The target is the hydrogenase maturation factor HypA from Phycisphaerae.

Target sequence: MHELAIAQQLVELAGEHARRAGARRVTRLNCRIGALRRLESDLMSSAFEIARAGTACEEAELVVECVPIRARCPICAQVFAVADWNWRCPDCAVEGEPLPGGDELELISIDADNELTPGAAEHES

Starting nanobody sequence: DVQLVESGGGLVQPGGSLRLSCAASGDNVIYPSMGWYRQAPGKQRELVATISYEGSPKYADSVKGRFTISRDNAKNTVYLQMNSLRPEDTAVYYCNATELGYGGVLIQYWGQGTLVTVSS

This is the structural model for those sequences.
């Protein structure tokens, strides 16, 4: 599954960064993912749940910024975002020409959390 | 391990002042950004203020003119001077420090939080 492969890559990358920084747990991944990757939101959420199991990201939240596809109108030269795969210029209704971008797969940041000394208590107040 | 240790929280009357401090311990990392976030019960954690390594601050609109952020780079310590405190400032205040990791990925560290209560 395309979403699962991407989720696995993100989890692996986040775990490597946490290990190198000496962090024990990742609590959030912030990523930018281009719309050209055609990821389904529900599938991505399910894939992330599968991929994070048994890793430093087990309890992590995945936060995705979707990077839109952009196009240029050949008539009015307007640059516009392609929404819902509608390539038509909002003013001229002709098909726009694709611009570079929209295929991003970037881990921007992780949030890390360090535990208190383990084994001391079952309940703390 | 990197640890962020907050201090300076407490109970204060409306109109009062508090000074929060947060020291990053356990390493010699330069932090491009340090700052403060807060979380009231049942709400999302929100930005209060950040400050760059060079000393350029940013503030949430709700605290501009009342709060001042500063940092001491030699000690990896960030401070938040909170003046003219209001009941709506009541929250757990979390220190944040950002490290630049391998490949340009940011590693964000969080403290355990310090409670600020503004109440008569």
């Amino acid at each position: 599954m395309h979403e699962l492969a991407i989720a696995q890559q993100l989890v692996e990358l986040a775990g490597e960064h946490a290990r190198r920084a000496g962090a024990r747990r990742v609590t959030r991944l912030n990523c930018r993912i281009g719309a050209l990757r055609r990821l389904e939101s529900d599938l991505m959420s399910s894939a992330f749940e599968i991929a994070r199991a048994g890793t430093a990201c087990e309890e992590a939240e995945l936060v995705v910024e979707c990077v839109p596809i952009r196009a240029r109108c050949p008539i009015c030269a307007q640059v516009f975002a392609v929404a819902d795969w509608n390539w038509r210029c909002p003013d001229c209704a002709v098909e726009g020409e694709p611009l570079p971008g929209g295929d991003e797969l970037e881990l921007i940041s992780i949030d890390a959390d360090n535990e208190l000394t383990p084994g001391a208590a079952e309940h703390e107040s | 391990d990197v640890q962020l240790v907050e201090s300076g929280g407490g109970l204060v009357q409306p109109g009062g002042s508090l000074r929060l401090s947060c020291a990053a311990s356990g390493d010699n990392v330069i932090y491009p950004s340090m700052g403060w976030y807060r979380q009231a019960p049942g709400k999302q954690r929100e930005l209060v203020a950040t400050i760059s390594y060079e000393g350029s601050p940013k503030y949430a609109d709700s605290v501009k003119g009342r709060f001042t952020i500063s940092r001491d780079n030699a000690k990896n310590t960030v401070y938040l001077q909170m003046n003219s405190l209001r009941p709506e400032d009541t929250a757990v205040y979390y220190c944040n420090a950002t490290e630049l990791g391998y490949g340009g990925v940011l590693i964000q560290y969080w403290g355990q939080g310090t409670l600020v209560t503004v109440s008569s």

All structures and binding effects here are model predictions, and experiments might show something different.

## Mutant 1: I107V

Binder I107, in CDR3, rests against target H17, A21 and I110. The predicted binding outcome for I107V, with the starting sequence as the point of comparison, is a loss. The mutant cannot be placed reliably on the target. Valine is one carbon smaller and may fill this spot less well in the loop as it stands, so the parent sequence keeps isoleucine.

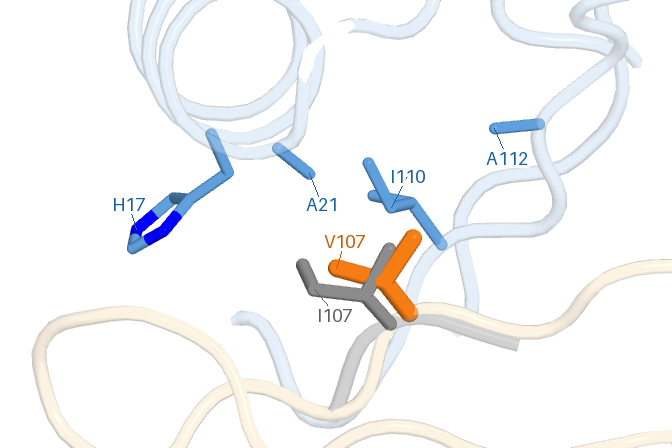
Binder edit I107V, with the old side chain in gray, the new one in orange, and target H17, A21, I110 and A112 in blue. Each close-up shows one of several predicted models, with close polar atoms joined by dashes; the text follows the consensus of the predictions, so the two can differ.

## Mutant 2: V105L/I107E

Binder V105 lies against target H17, L107 and S109, beside the patch that binder I107 covers. V105L/I107E is predicted to impair binding severely and is dropped. No dependable binding geometry emerges. Placing a charged glutamate against nonpolar target A21 and I110 is a plausible cause, although the larger leucine could also contribute.

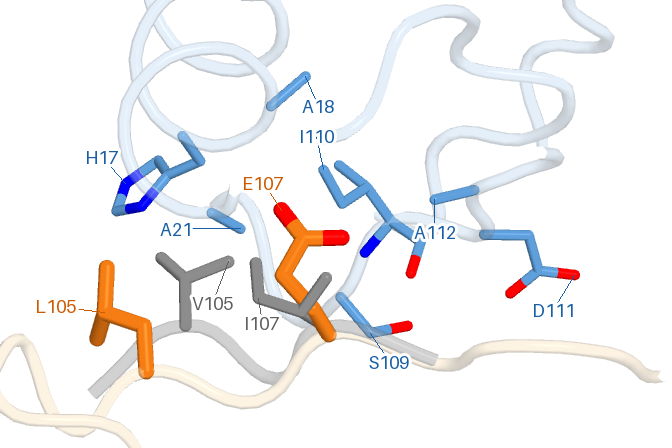
V105L/I107E overlaid on the parent's pose, near target H17, A21, S109 and I110.

## Mutant 3: Q108D

Binder Q108, in CDR3, forms backbone hydrogen bonds with target I110 and A112, as neighbouring β-strands do, and leans on target D111. For the Q108D variant, the predicted verdict is a greatly impaired binder. Its position on the target is uncertain, and the edit is discarded. Aspartate would put a negative charge beside that of target D111, so repulsion is a likely explanation.

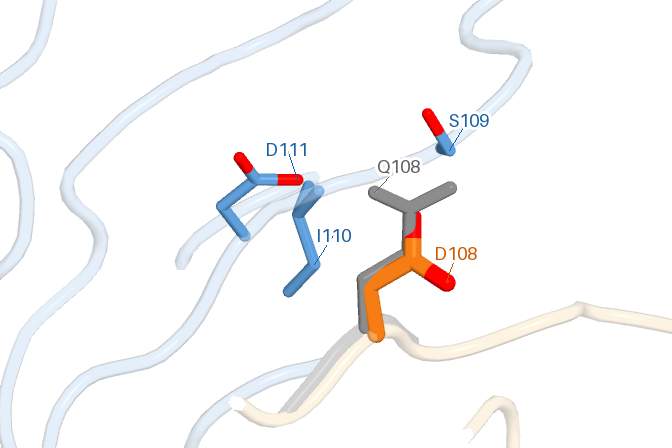
Q108D overlaid on the parent's pose, beside target S109, I110 and D111.

## Mutant 4: Y102T

Binder Y102, in CDR3, only grazes H17 and R20 on a target helix. Provided Y102T is present, the binder's hold on the target is expected to loosen. There is no trustworthy complex to inspect, and such light original contacts explain little. A short, branched threonine may lack the reach of the ring or alter the shape of the loop. Tyrosine stays.

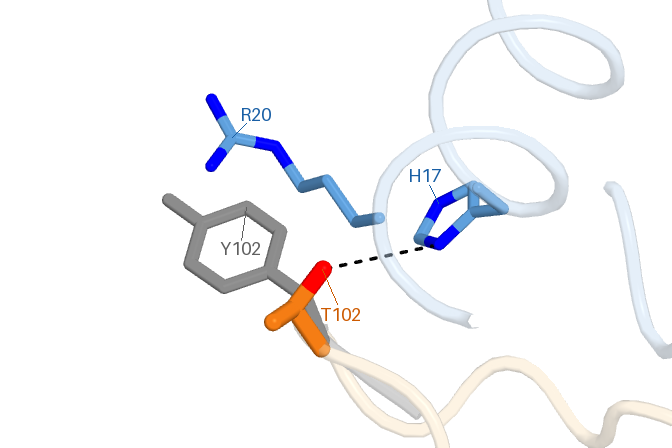
Y102T, shown with target H17 and R20.

## Mutant 5: Y31F/Q108S

Binder Y31, in CDR1, has no consistent contact with the target, while binder Q108 runs along target I110, D111 and A112. Predicted binding after Y31F/Q108S is worse than that of the parent sequence, and neither edit is kept. The mutant finds no convincing placement. Serine may be too short to lie against target D111, but an indirect effect of removing the CDR1 hydroxyl cannot be excluded.

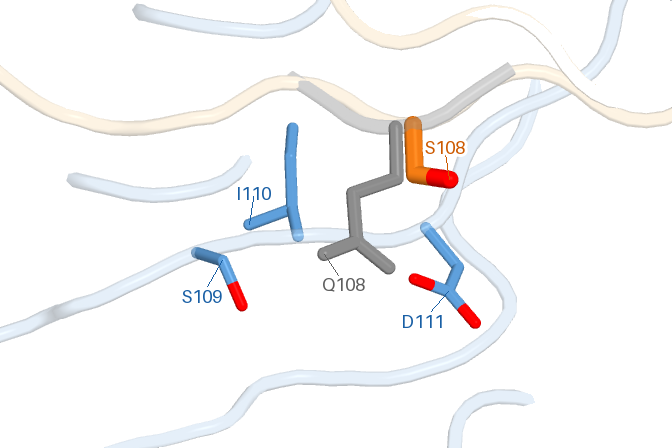
Q108S, shown with target S109, I110 and D111.

## Mutant 6: G101S

Binder G101, in CDR3, has no side chain and makes no lasting contact with the target. The computed binding outcome for G101S, set against the parent sequence, is a gain. Serine touches target H17 and hydrogen-bonds to it, while binder V105 loses contact with target S109. The small hydroxyl seems well suited to the histidine, and replacing glycine may also steady the loop. G101S joins the parent sequence.

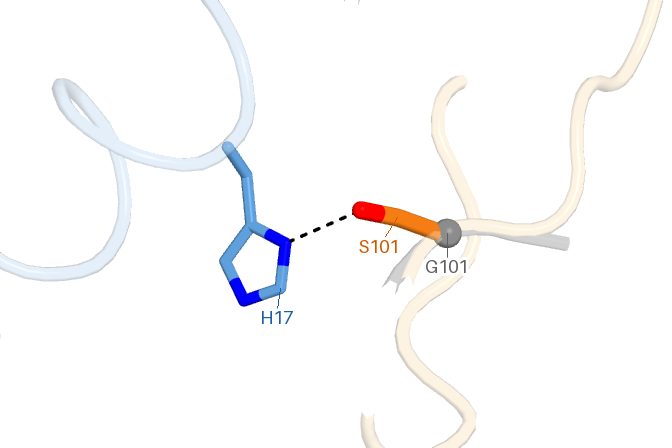
G101S, shown with target H17.

## Mutant 7: E99Y/Y109M

Toward opposite ends of CDR3, binder E99 brushes target A21 and binder Y109 rests on target A112. E99Y/Y109M is predicted to improve binding, and both edits are carried forward.

Y99 now sits against target A21, and M109 reaches target A23 as well as A112. The framework also gains backbone hydrogen bonds, from binder V2 to target G22 and from binder W110 to target A112. An aromatic ring and a flexible nonpolar chain plausibly suit this alanine-rich surface and let the binder settle closer, though this mutant cannot separate their contributions.

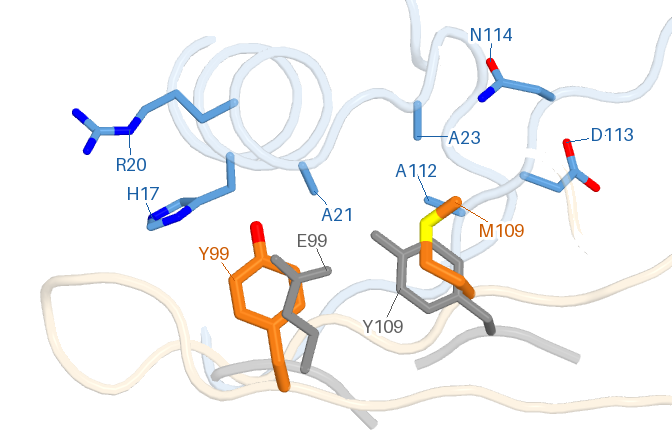
E99Y/Y109M, with target residues including R20, A21, A23 and A112.

## Mutant 8: Y99R/Y102W

Binder Y99 covers target A21. In this parent, binder Y102 lies across target E16, H17 and R20 and hydrogen-bonds to E16. The modelled verdict on Y99R/Y102W is a severely impaired binder, so both tyrosines remain. No reliable complex is obtained. Arginine could be repelled by target R20, and tryptophan is bulkier than tyrosine and lacks its hydroxyl. Either change, or both, may be responsible.

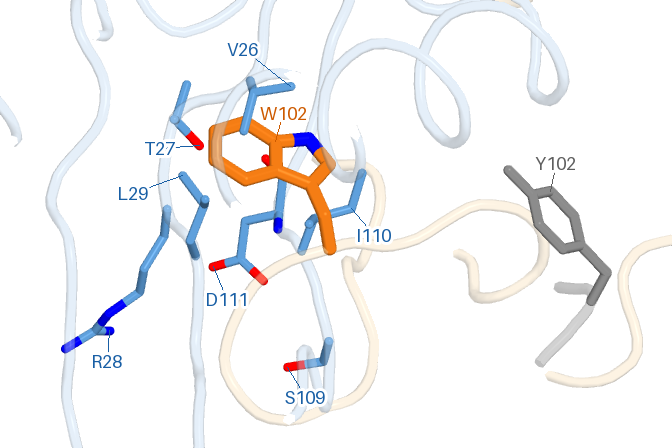
Y102W overlaid on the parent's pose, with target V26 to L29 and S109 to D111 drawn.

## Mutant 9: S101H

Binder S101 contacts target H17 and shares a hydrogen bond with it. With S101H present, the binder's hold on the target is predicted to loosen. Histidine keeps both interactions and also touches target R20, while binder Q108 gains a hydrogen bond to target D111. These contacts do not explain the loss, though the larger ring may strain the loop. Serine is retained.

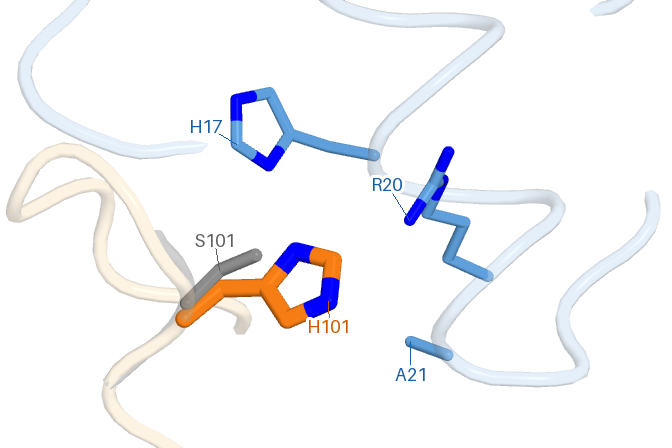
S101H, shown with target H17, R20 and A21.

## Mutant 10: L106I/Q108H

Binder L106 pairs its backbone with target I108 and I110 and touches target S109. Binder Q108 continues the pairing with target I110 and A112 and rests on D111. Computed binding after L106I/Q108H is better than that of the parent sequence, which takes on both edits.

The backbone pairing survives, and H108 still lies against target D111. I106 gives up the contact with target S109, while binder I107 regains one with target A21. Branched isoleucine may favor the strand conformation, and histidine may complement the nearby aspartate, but neither edit is tested alone.

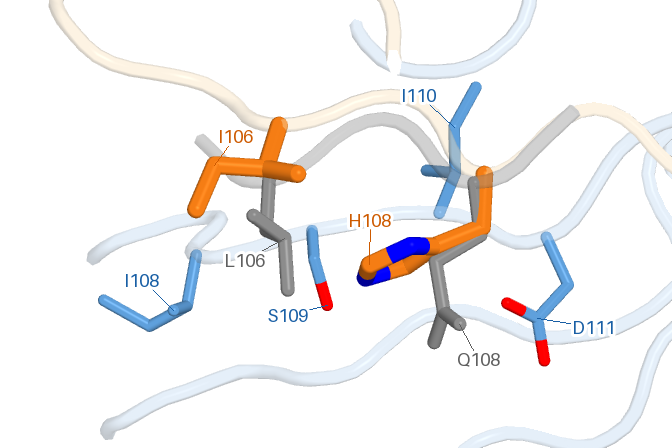
L106I/Q108H, alongside target I108, S109, I110 and D111.

## Mutant 11: S101N/M109I

Binder S101 hydrogen-bonds to target H17, and binder M109 spans target A23 and A112. The predicted binding outcome for S101N/M109I, relative to the parent sequence, is a large loss. Asparagine keeps the bond to target H17 and adds one to its backbone, but isoleucine only skims the two alanines. Losing methionine's reach may be the cost, or position 101 may tolerate little beyond serine's size. Both edits are set aside.

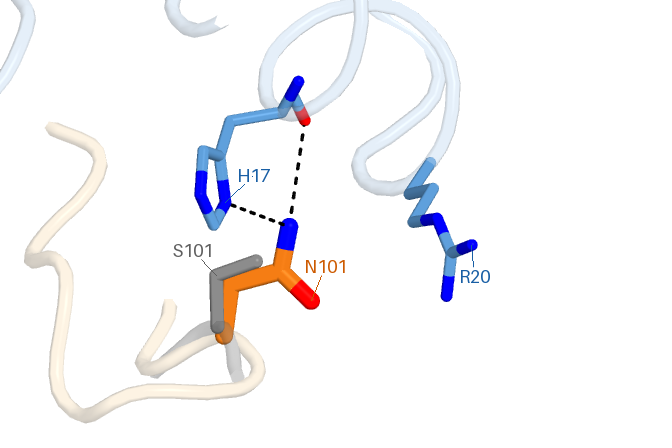
S101N, shown with target H17 and R20.

## Mutant 12: I107V

Binder I107, now flanked by I106 and H108, contacts target H17, A21 and I110. In this parent, I107V is expected to improve binding, and it is adopted.

Valine keeps the same partners, and binder Y99 now lies against target R20 and hydrogen-bonds to its backbone. The smaller side chain may let the remodelled loop sit closer to the helix. The same edit is predicted to be unfavorable in the starting sequence, so the preferred size here appears to depend on the surrounding residues.

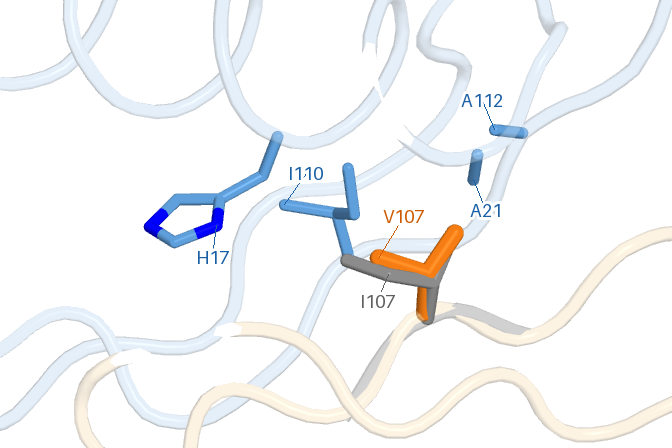
I107V, shown with target H17, A21, I110 and A112.

## Mutant 13: V105E

Binder V105 touches both target H17 on the helix and target L107 on the strand. For V105E, the computed verdict is a much poorer binder, and valine stays. The mutant has no well-defined position on the target. Glutamate would likely have to shed water to sit against the leucine, a costly substitute for nonpolar contact.

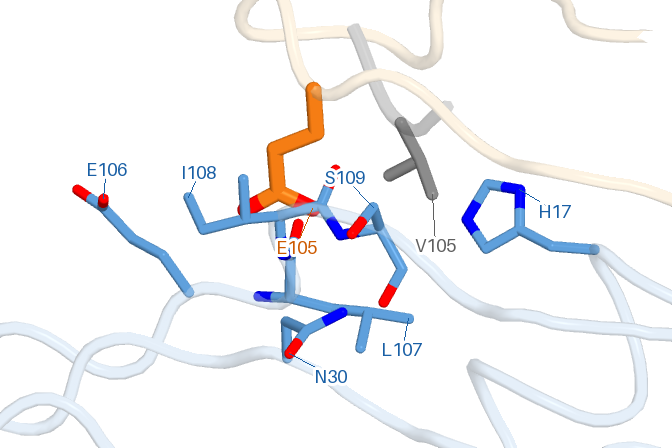
V105E overlaid on the parent's pose, with target residues including H17, E106, L107 and S109.

## Mutant 14: S101E

Binder S101 still rests on target H17 and hydrogen-bonds to it. Provided S101E is present, the binder's hold on the target is expected to loosen sharply.

Glutamate keeps those interactions and adds a salt bridge to target R20. However, binder Y99 leaves R20 and bonds to the backbone of target A21 instead, and binder Y102 loses target H17. Binder I106 and M109 gain contacts with target S109 and A112, respectively. The longer side chain seems to disturb the tyrosines at a cost that the new contacts do not repay. The parent sequence keeps serine.

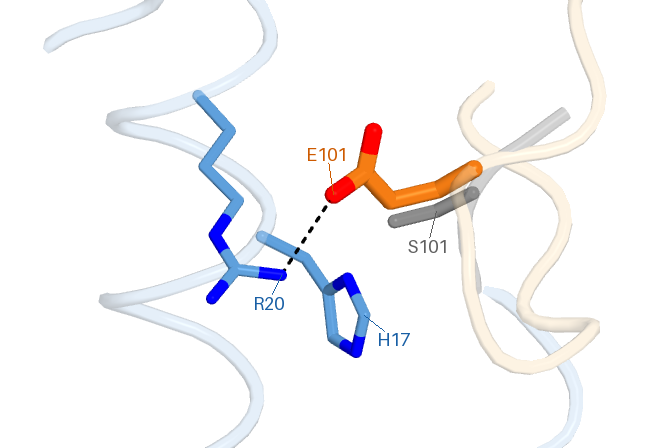
S101E, shown with target H17 and R20.

## Mutant 15: I106L/M109Y

These edits restore two starting residues. Binder I106 pairs with the backbone of target I108 and I110, and binder M109 now rests on target A23. Modelled binding after I106L/M109Y is far worse than that of the parent sequence, so neither reversion is kept. Both positions retain their contacts, but binder Y99 loses its hydrogen bond and packing with target R20. This suggests a shift in how the loop sits, which cannot be assigned to either edit alone.

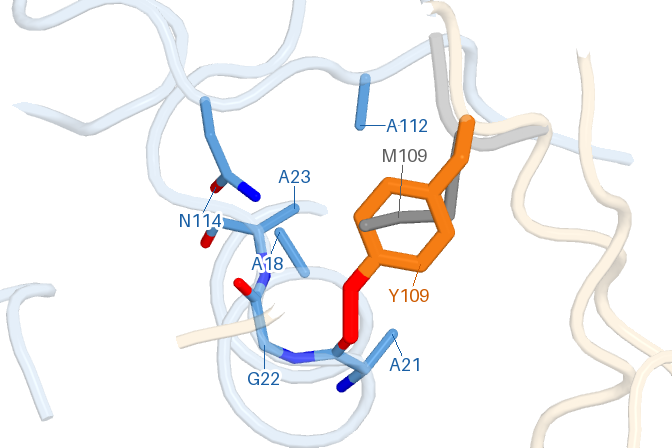
M109Y, with target residues including A21, G22, A23 and A112.

## Mutant 16: M109Y

Here only binder M109, which contacts target A23, is changed. The predicted binding outcome for M109Y, compared with the parent sequence, is a large loss. No credible bound arrangement is found, and methionine remains. This isolates a preference for methionine over tyrosine in this background, perhaps because a slim, flexible chain fits where a rigid ring hinders close approach.

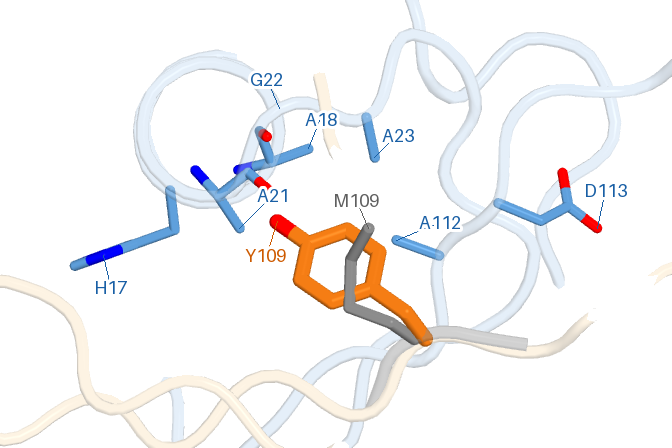
M109Y overlaid on the parent's pose, with target residues including A18, A21, A23 and A112.

## Mutant 17: Y31F/Y102P

Binder Y31 has no persistent target contact, whereas binder Y102 lies across target E16, H17 and R20. Y31F/Y102P is expected to impair binding and is not taken forward. F31 likewise stays out of the interface. Proline reaches only target R20, and binder Y99 loses its bond to that residue's backbone. Reduced coverage of the helix is the likelier cause, although the two edits are not separated.

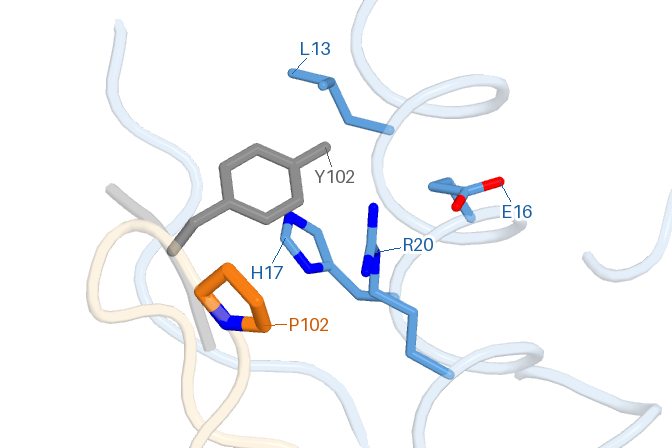
Y102P, shown with target L13, E16, H17 and R20.

## Mutant 18: S101N/Y102F

Binder S101 bonds to target H17, next to the stretch of helix that binder Y102 covers. The predicted verdict on S101N/Y102F is a greatly impaired binder, and the parent sequence stands.

Asparagine keeps a hydrogen bond to target H17 but no longer rests against it, and phenylalanine makes only glancing contact with target H17 and R20. Binder Y99 disengages from target R20, while binder V105 regains target S109. Extra bulk at 101, the missing hydroxyl at 102, or both may unseat the loop from the helix.

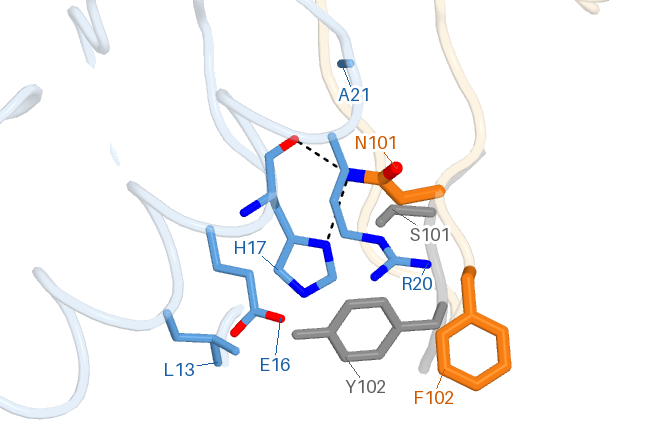
S101N/Y102F, with target residues including E16, H17, R20 and A21.

## The resulting design

The best design is mutant 12, which carries E99Y/G101S/L106I/I107V/Q108H/Y109M. It is predicted to bind far better than the starting nanobody, and its interface is modelled with confidence.

Final sequence: DVQLVESGGGLVQPGGSLRLSCAASGDNVIYPSMGWYRQAPGKQRELVATISYEGSPKYADSVKGRFTISRDNAKNTVYLQMNSLRPEDTAVYYCNATYLSYGGVIVHMWGQGTLVTVSS

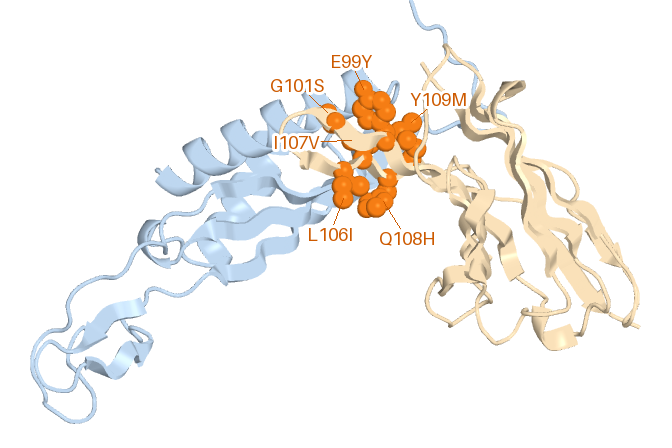
The final complex, with the target in pale blue, the binder in pale orange, and side chains that differ from the start as orange spheres.

## What HypA wants from a binder

The predictions favor a CDR3 that pairs with the target strand from I108 to A112 while covering the helix from E16 to A21. Binder positions 106, 108 and 110 supply the backbone pairing, with I106 and H108 favored as a pair. The framework extends the interface: binder D1 forms a salt bridge with target R24, V2 bonds to target G22 and N114, W110 engages target D111, and Q112 bonds to the backbone of target N114. No edit tests these framework residues.

Between strand and helix, the predictions favor modest nonpolar side chains: valine at binder 105, methionine at 109, and valine or isoleucine at 107, depending on the rest of the loop. Against the helix, they favor a small hydrogen-bonding serine at binder 101 and tyrosines at 99 and 102, although position 99 is only ever changed alongside another.

The edits to avoid are acidic residues at binder 101, 105, 108 and probably 107, larger side chains at 101, replacement of Y102, and tyrosine at 109. An added hydrogen bond or salt bridge does not by itself signal better predicted binding, particularly when binder Y99 loses contact with target R20.